# Changes at a nanobody interface with the BAAT/Acyl-CoA thioester hydrolase C-terminal domain-containing protein of *Sphingobacterium haloxyli*

Target sequence: MEKMFKLVKDPVFIVGCRADRVTPVARYARHYHALIEHSEYFEFDGEVGHYVMLPEASDEVKKETPEVFVDDPSVDRKSVHQKVIDLAIDFFAEHINKV

Starting nanobody: QVQLVESGGGLVQAGGSLRLSCAASGNLEGVLMMGWYRQTPGSQRELVATIAHPFGPGAGNTNYVDSVKGRFTISGDNAKNTVYLQMSSLKPEDTAVYYCNLLKLDFDDFIFIFYWGQGTQVTVSS

The structures and the effects on binding described here were all computed, not measured, and would need experiments to confirm them.

## Round 1: M33Q, D109Q and F112L

The first round altered Met33 in CDR1 and Asp109 and Phe112 in CDR3. Met33 lay against the target's Ile85 and Ile89, Asp109 against its Tyr32, and Phe112 against its Phe13, Val15 and Val84, with a backbone-to-backbone hydrogen bond to Phe13. Computed binding stayed about level, so the starting design remained the incumbent. Gln33 kept only Ile85, Gln109 moved to Phe5, and Leu112 held all its partners and added Ala88. These gains and losses may simply have offset one another.

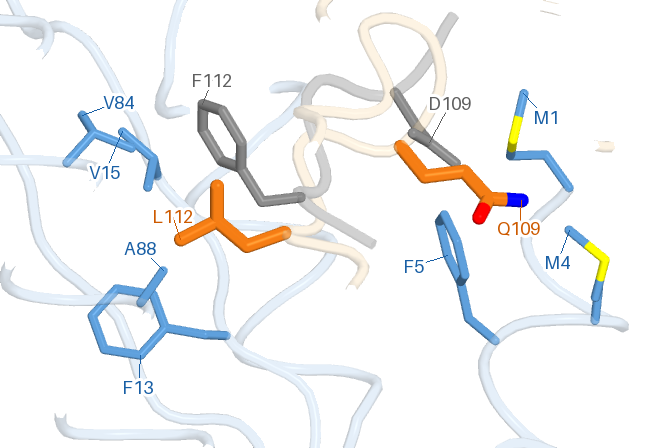
Close-up of F112L and D109Q, with the old side chains in gray, the new ones in orange and target residues including Phe13, Val15, Val84 and Ala88 in blue. Throughout, dashed lines are the polar contacts of just the one model drawn; the description keeps to bonds found in a majority of the models.

## Round 2: L103R, D108L and F114Y

All three changes fell in CDR3. Leu103 rested on the target's Ala88, Asp108 made only slight contact with Met1 and Tyr32, and Phe114 sat against Ala88 and Phe92. The combination was predicted to be very harmful and was dropped. The model gave no reliable placement for the variant, so its contacts cannot be read. A charged arginine in place of a leucine facing a greasy helix is a plausible contributor, but the three effects cannot be separated.

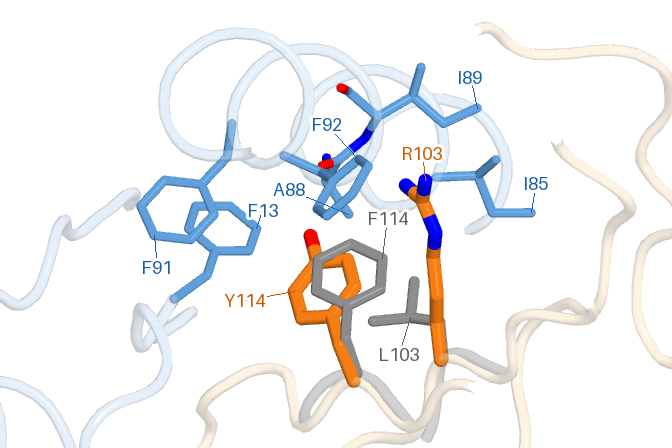
Close-up of F114Y and L103R, with the variant laid onto the earlier design's pose, near the target's Ile85, Ala88, Ile89 and Phe92.

## Round 3: L105F, D108Y and F112M

This round returned to the starting design and changed three CDR3 residues. Leu105 touched the target's Met53, Asp108 grazed Met1 and Tyr32, and Phe112 covered Phe13, Val15 and Val84. Predicted affinity was far higher, and all three changes were carried forward. Phe105 and Met112 kept their predecessors' partners, while Tyr108 still only brushed Tyr32. Elsewhere, the binder's Leu32 gained Met53, and its Phe110 gained Tyr28 and Ala29. The wider contact of Phe110 may have helped, though no single change can be credited.

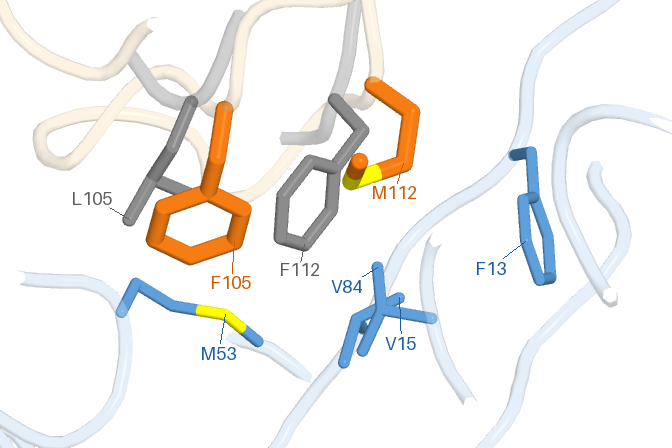
Close-up of F112M and L105F, with the target's Phe13, Val15, Met53 and Val84.

## Round 4: D109Y

Asp109, in CDR3, lay against the target's Tyr32. Replacing it alone with tyrosine was predicted to be harmless, with no real gain, and the incumbent kept its aspartate. Tyr109 stayed on Tyr32 and also reached Met1 and Met4. The larger aromatic side chain found more to touch, yet the extra contact apparently added little.

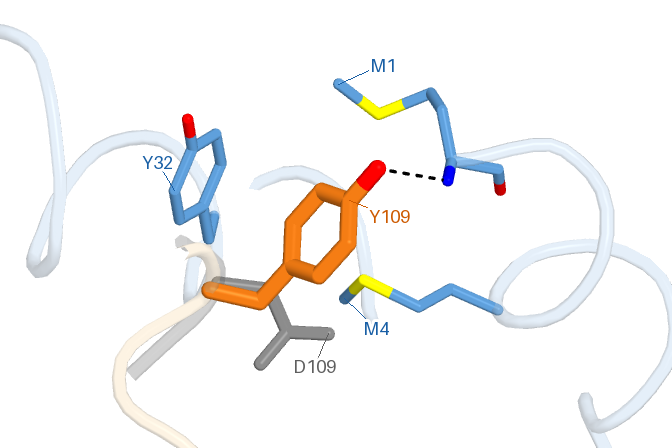
Close-up of D109Y, with the target's Met1, Met4 and Tyr32.

## Round 5: M112F

This single change put phenylalanine back at position 112, where Met112 lay on the target's Phe13, Val15 and Val84. Computed binding went down sharply, and methionine was retained. Phe112 kept the same three partners and the backbone hydrogen bond, but Leu32 lost Met53 and His53 lost Pro55. The stiffer aromatic ring perhaps suited this spot less well than a flexible chain.

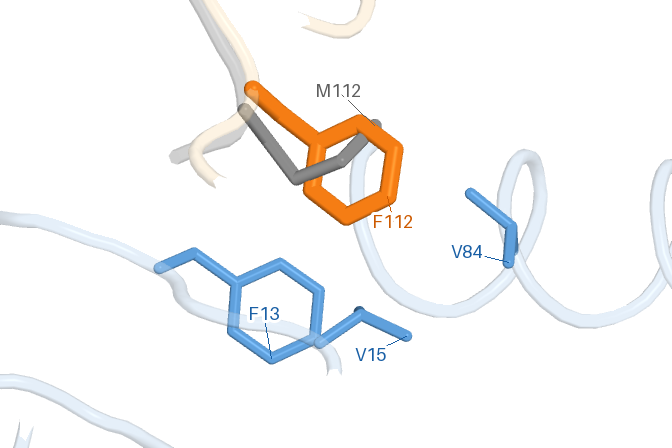
Close-up of M112F, with the target's Phe13, Val15 and Val84.

## Round 6: F105L, F107Y and Y108E

Three neighbors in CDR3 changed together. Phe105 touched the target's Met53, Phe107 touched Met53 and Leu54, and Tyr108 grazed Tyr32. Predicted affinity was lower, and the incumbent stood. Leu105 and Tyr107 kept their predecessors' partners, and Glu108 made only light contact with Tyr28 and Tyr32. Asp109 gained a salt bridge with the target's Lys3, but Leu103 lost Ile85 and Phe110 lost Tyr32. Those lost nonpolar contacts may have outweighed the new charge pair.

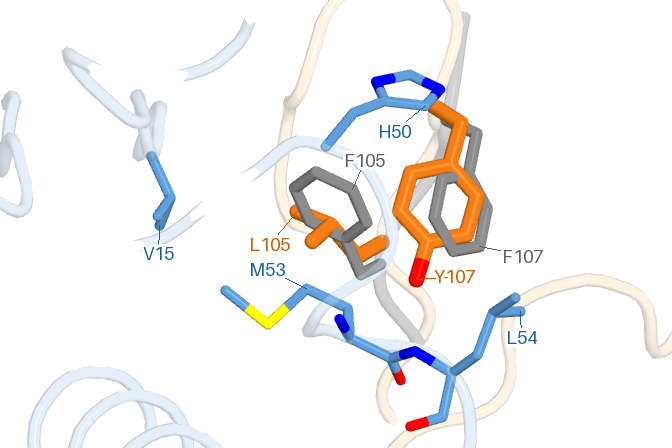
Close-up of F107Y and F105L, with the target's Val15, His50, Met53 and Leu54.

## Round 7: A52L, F110S and F114I

Ala52, in CDR2, lightly touched the target's Ile85. In CDR3, Phe110 lay among Thr23, Tyr28, Ala29 and Tyr32, with a backbone-to-backbone hydrogen bond to Val15, and Phe114 covered Ala88, Ile89 and Phe92. Together the changes were predicted to be harmful, and none was kept. Leu52 made firmer contact with Ile85, but Ser110 retained only Ala29 and the backbone bond, and Ile114 only Phe92. The likely cost was the loss of aromatic surface at one or both CDR3 positions.

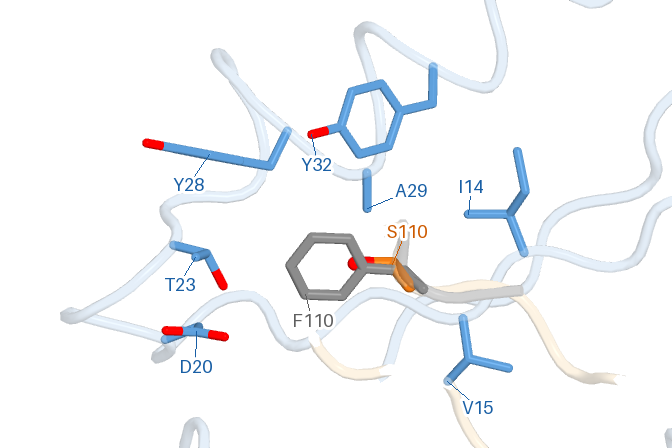
Close-up of F110S, with target residues including Thr23, Tyr28, Ala29 and Tyr32.

## Round 8: L103F, F110L and F114Y

The same stretch of CDR3 was altered again, now including Leu103, which rested on the target's Ile85 and Ala88. Phe110 and Phe114 had the partners described in the previous round. Computed binding fell steeply, and the incumbent was unchanged. The binder shifted on the target: Phe103 moved toward Phe92, Tyr114 kept Phe92 and met Phe91, and Leu110 held only Thr23, without the backbone bond to Val15. The reduced contact around position 110 may explain part of the drop.

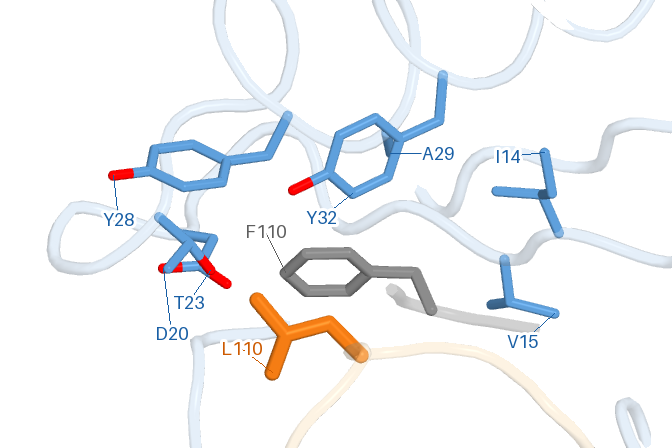
Close-up of F110L, with target residues including Val15, Thr23, Tyr28, Ala29 and Tyr32.

## Round 9: L103P, F110L and F114M

These changes replaced the same three CDR3 residues, with the same contacts at stake: Ile85 and Ala88 for Leu103, the Tyr28 and Tyr32 region for Phe110, and Ala88, Ile89 and Phe92 for Phe114. The set was predicted to be strongly harmful and was not adopted. No dependable placement emerged, so the contacts offer no explanation, and the three effects remain tangled.

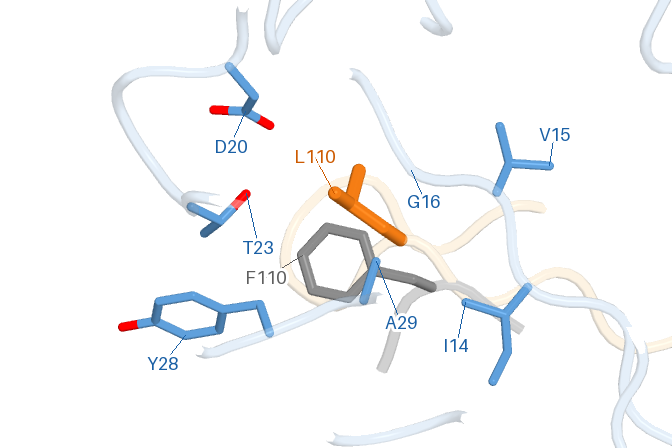
Close-up of F110L, with target residues including Val15, Thr23, Tyr28 and Ala29.

## Round 10: A59I, F107R and D109G

Ala59, in CDR2, just touched the target's Lys78. In CDR3, Phe107 lay on Met53 and Leu54, and Asp109 on Tyr32. Predicted affinity was essentially unchanged, and the incumbent stayed in place. Ile59 still only grazed Lys78, Arg107 had no lasting contact, and Gly109 lightly met Val15. The binder also shifted, with Leu32 gaining His81 and Val84 and Tyr37 gaining Phe92, which may have made up for what was lost.

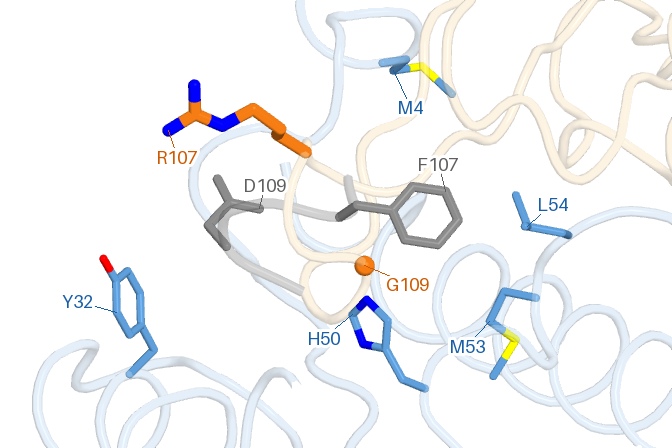
Close-up of F107R and D109G, with target residues including Tyr32, Met53 and Leu54.

## Round 11: L103P

Here proline replaced Leu103 by itself, at the CDR3 position resting on the target's Ile85 and Ala88. Computed binding was much lower, and leucine was kept. Pro103 had no steady partner on the target, and Met112 lost Val15 and Val84. The smaller, more rigid proline probably could not replace leucine's nonpolar contact.

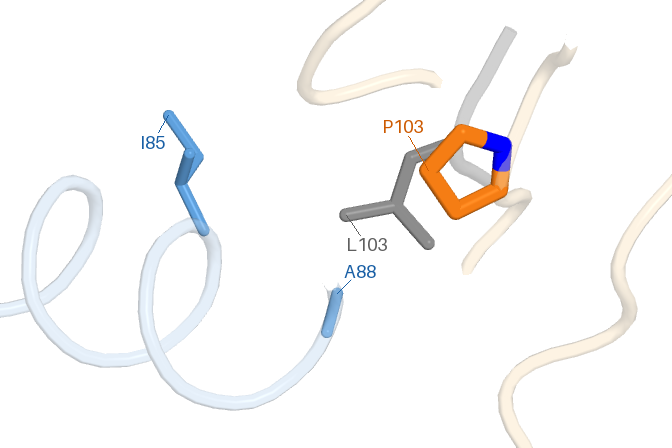
Close-up of L103P, with the target's Ile85 and Ala88.

## Round 12: L32V

Leu32, in CDR1, sat against the target's Met53. Its replacement by valine, with nothing else altered, was predicted to be helpful, and V32 joined the incumbent. Val32 lay against Ile85 instead, while the side chain of His53 gained a hydrogen bond to the backbone of Met53. The smaller side chain may have let this part of the interface settle more comfortably.

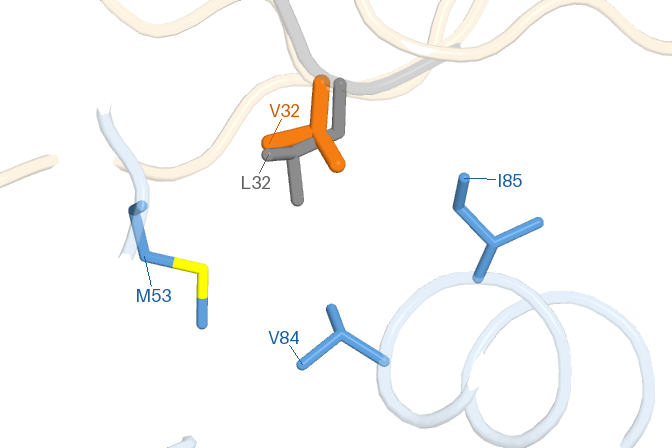
Close-up of L32V, with the target's Met53, Val84 and Ile85.

## Round 13: F105W

Phe105, in CDR3, still rested on the target's Met53. Tryptophan alone at this position was predicted to be very harmful, so phenylalanine remained. Trp105 also touched Met53, but Phe107 lost that residue, Asp106 lost its packing on Lys3, and Asp109 lost Tyr32. The larger ring system was perhaps too bulky for its surroundings.

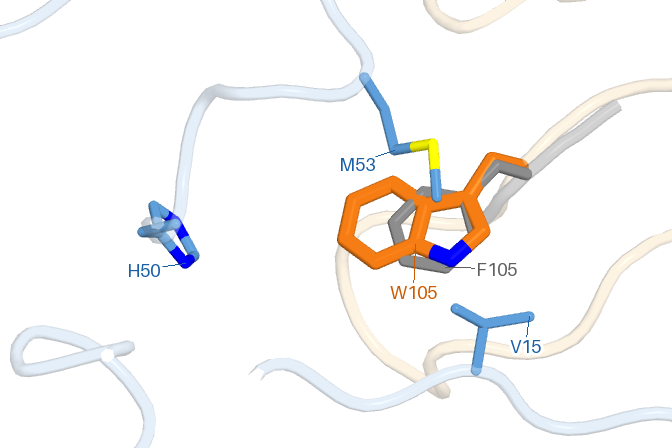
Close-up of F105W, with the target's Val15, His50 and Met53.

## Round 14: A59Y, D106W and M112W

Ala59 in CDR2 grazed the target's Lys78. In CDR3, Asp106 formed a salt bridge with Lys3, and Met112 covered Phe13, Val15 and Val84. Predicted affinity dropped severely, and the incumbent was left alone. The model could not place this variant with confidence. Losing the negative charge opposite Lys3 and adding bulk at position 112 are both possible causes, but neither was isolated.

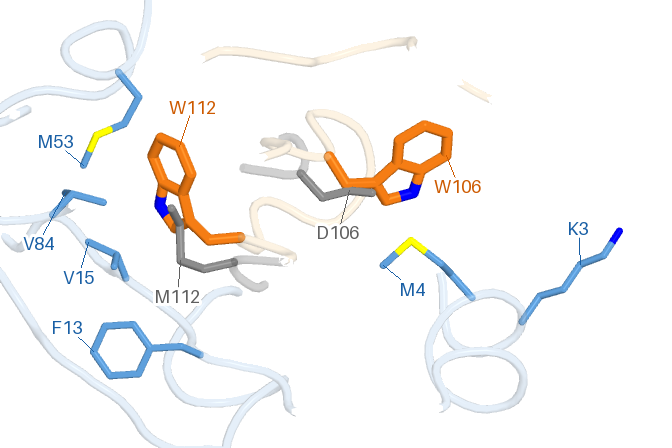
Close-up of M112W and D106W, with target residues including Lys3, Phe13, Val15 and Val84.

## Round 15: F55G, D109Y and F114L

Phe55, in CDR2, had no lasting contact with the target. In CDR3, Asp109 touched Tyr32, and Phe114 covered Ala88 and Phe92. The trio was predicted to be highly damaging and was set aside. Tyr109 reached Met4, Phe5 and Tyr32, but Leu114 kept only Phe92. The binder shifted, costing Val32 its contact with Ile85 and His53 its bond to the Met53 backbone. The smaller side chain at 114 may have contributed.

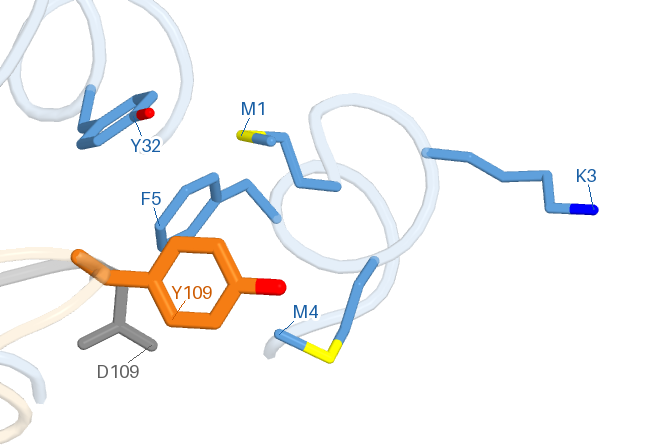
Close-up of D109Y, with target residues including Met1, Met4, Phe5 and Tyr32.

## Round 16: Y108R

Tyr108, in CDR3, only skimmed the target's Tyr32. Changing it to arginine lowered computed binding, and tyrosine was retained. Arg108 made equally light contact with Tyr28 and Tyr32. Contacts this slight do not account for the loss.

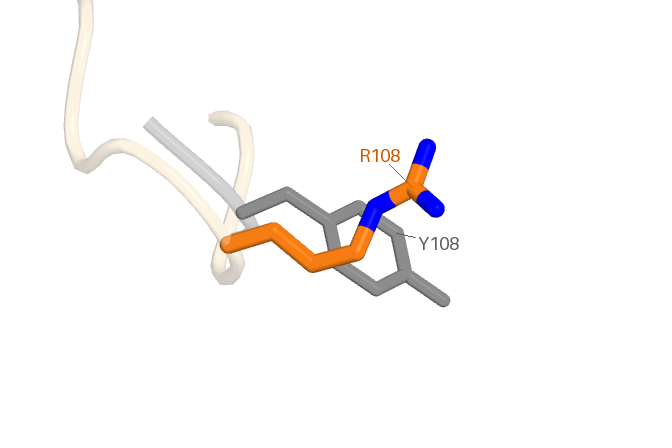
Close-up of Y108R, where no target residue is close enough to be drawn.

## Round 17: V32I, H53N and M112F

Val32 in CDR1 lay on the target's Ile85. His53 in CDR2 touched Leu54, Pro55 and His81, with hydrogen bonds to His81 and the Met53 backbone. Met112 in CDR3 covered Phe13, Val15 and Val84. Predicted affinity was far lower, and the incumbent held. Ile32 added His81, but Asn53 merely brushed Pro55, and Phe112 lost Phe13 along with the backbone bond. The shorter asparagine probably could not replace histidine's contacts, though the share of each change is unknown.

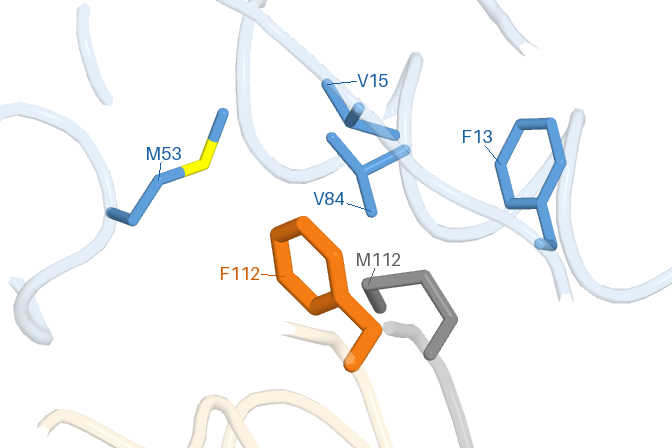
Close-up of M112F, with the target's Phe13, Val15, Met53 and Val84.

## Round 18: F105Y, D109Y and M112L

All three residues lie in CDR3. Phe105 touched the target's Met53, Asp109 its Tyr32, and Met112 its Phe13, Val15 and Val84. Computed binding went up, and the three changes entered the incumbent. The side chain of Tyr105 kept Met53, met Val15 and formed a hydrogen bond to Val15's backbone. Tyr109 lay on Met1 and Phe5, and Leu112 kept its partners and added Ala88. Asp106 lost its salt bridge with Lys3, which the new contacts may have outweighed.

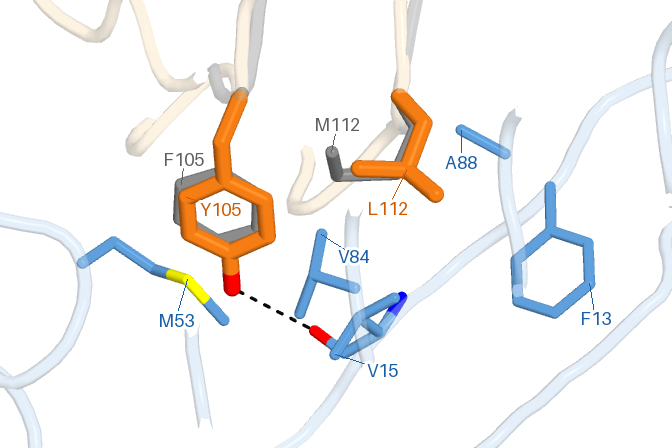
Close-up of M112L and F105Y, with the target's Phe13, Val15, Met53, Val84 and Ala88.

## The final design

The last incumbent was the best design overall, with a predicted affinity far above that of the starting nanobody. It carried L32V, L105Y, D108Y, D109Y and F112L.

Final nanobody: QVQLVESGGGLVQAGGSLRLSCAASGNLEGVVMMGWYRQTPGSQRELVATIAHPFGPGAGNTNYVDSVKGRFTISGDNAKNTVYLQMSSLKPEDTAVYYCNLLKYDFYYFILIFYWGQGTQVTVSS

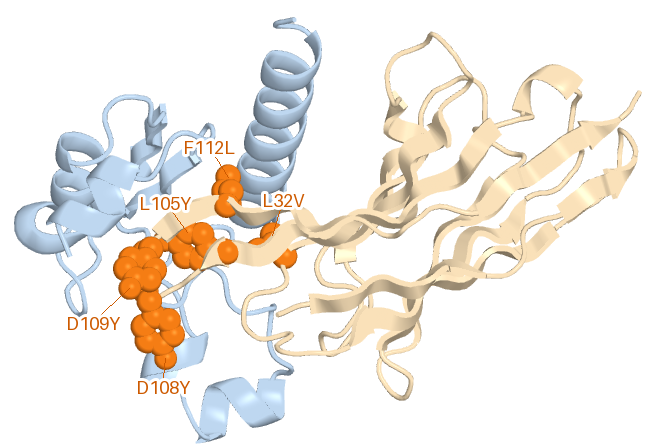
The whole final complex, with the target in pale blue, the binder in pale orange and the side chains that differ from the start as orange spheres.

## What this target wants from a binder

The predictions favor a largely nonpolar CDR3 set against the target's Phe13 and Val15 strand and its Ile85, Ala88 and Phe92 helix. Position 103 is the clearest anchor: leucine is favored, and proline alone was very costly. Arginine and phenylalanine also appeared there only in poor combinations.

Position 112 favors a flexible, nonpolar side chain such as leucine or methionine. Phenylalanine alone was much worse than methionine, and tryptophan fared badly in company. Position 105 favors a single aromatic ring. Tryptophan alone was strongly disfavored, while tyrosine, which can also form a hydrogen bond, came in with a successful combination.

At position 32, valine was better than leucine when tested alone. Position 108 favors tyrosine over arginine, although its contacts do not show why. Position 109 is permissive: tyrosine alone made little difference, and its part in the last improvement is unresolved.

Phenylalanine at 110 and 114 is best kept, since every replacement accompanied a loss, though never in isolation. The same caution applies to His53, whose hydrogen bonds disappeared in a poor combination. In general, the predictions advise against putting charge or proline at 103, or oversized rings at 105 and 112.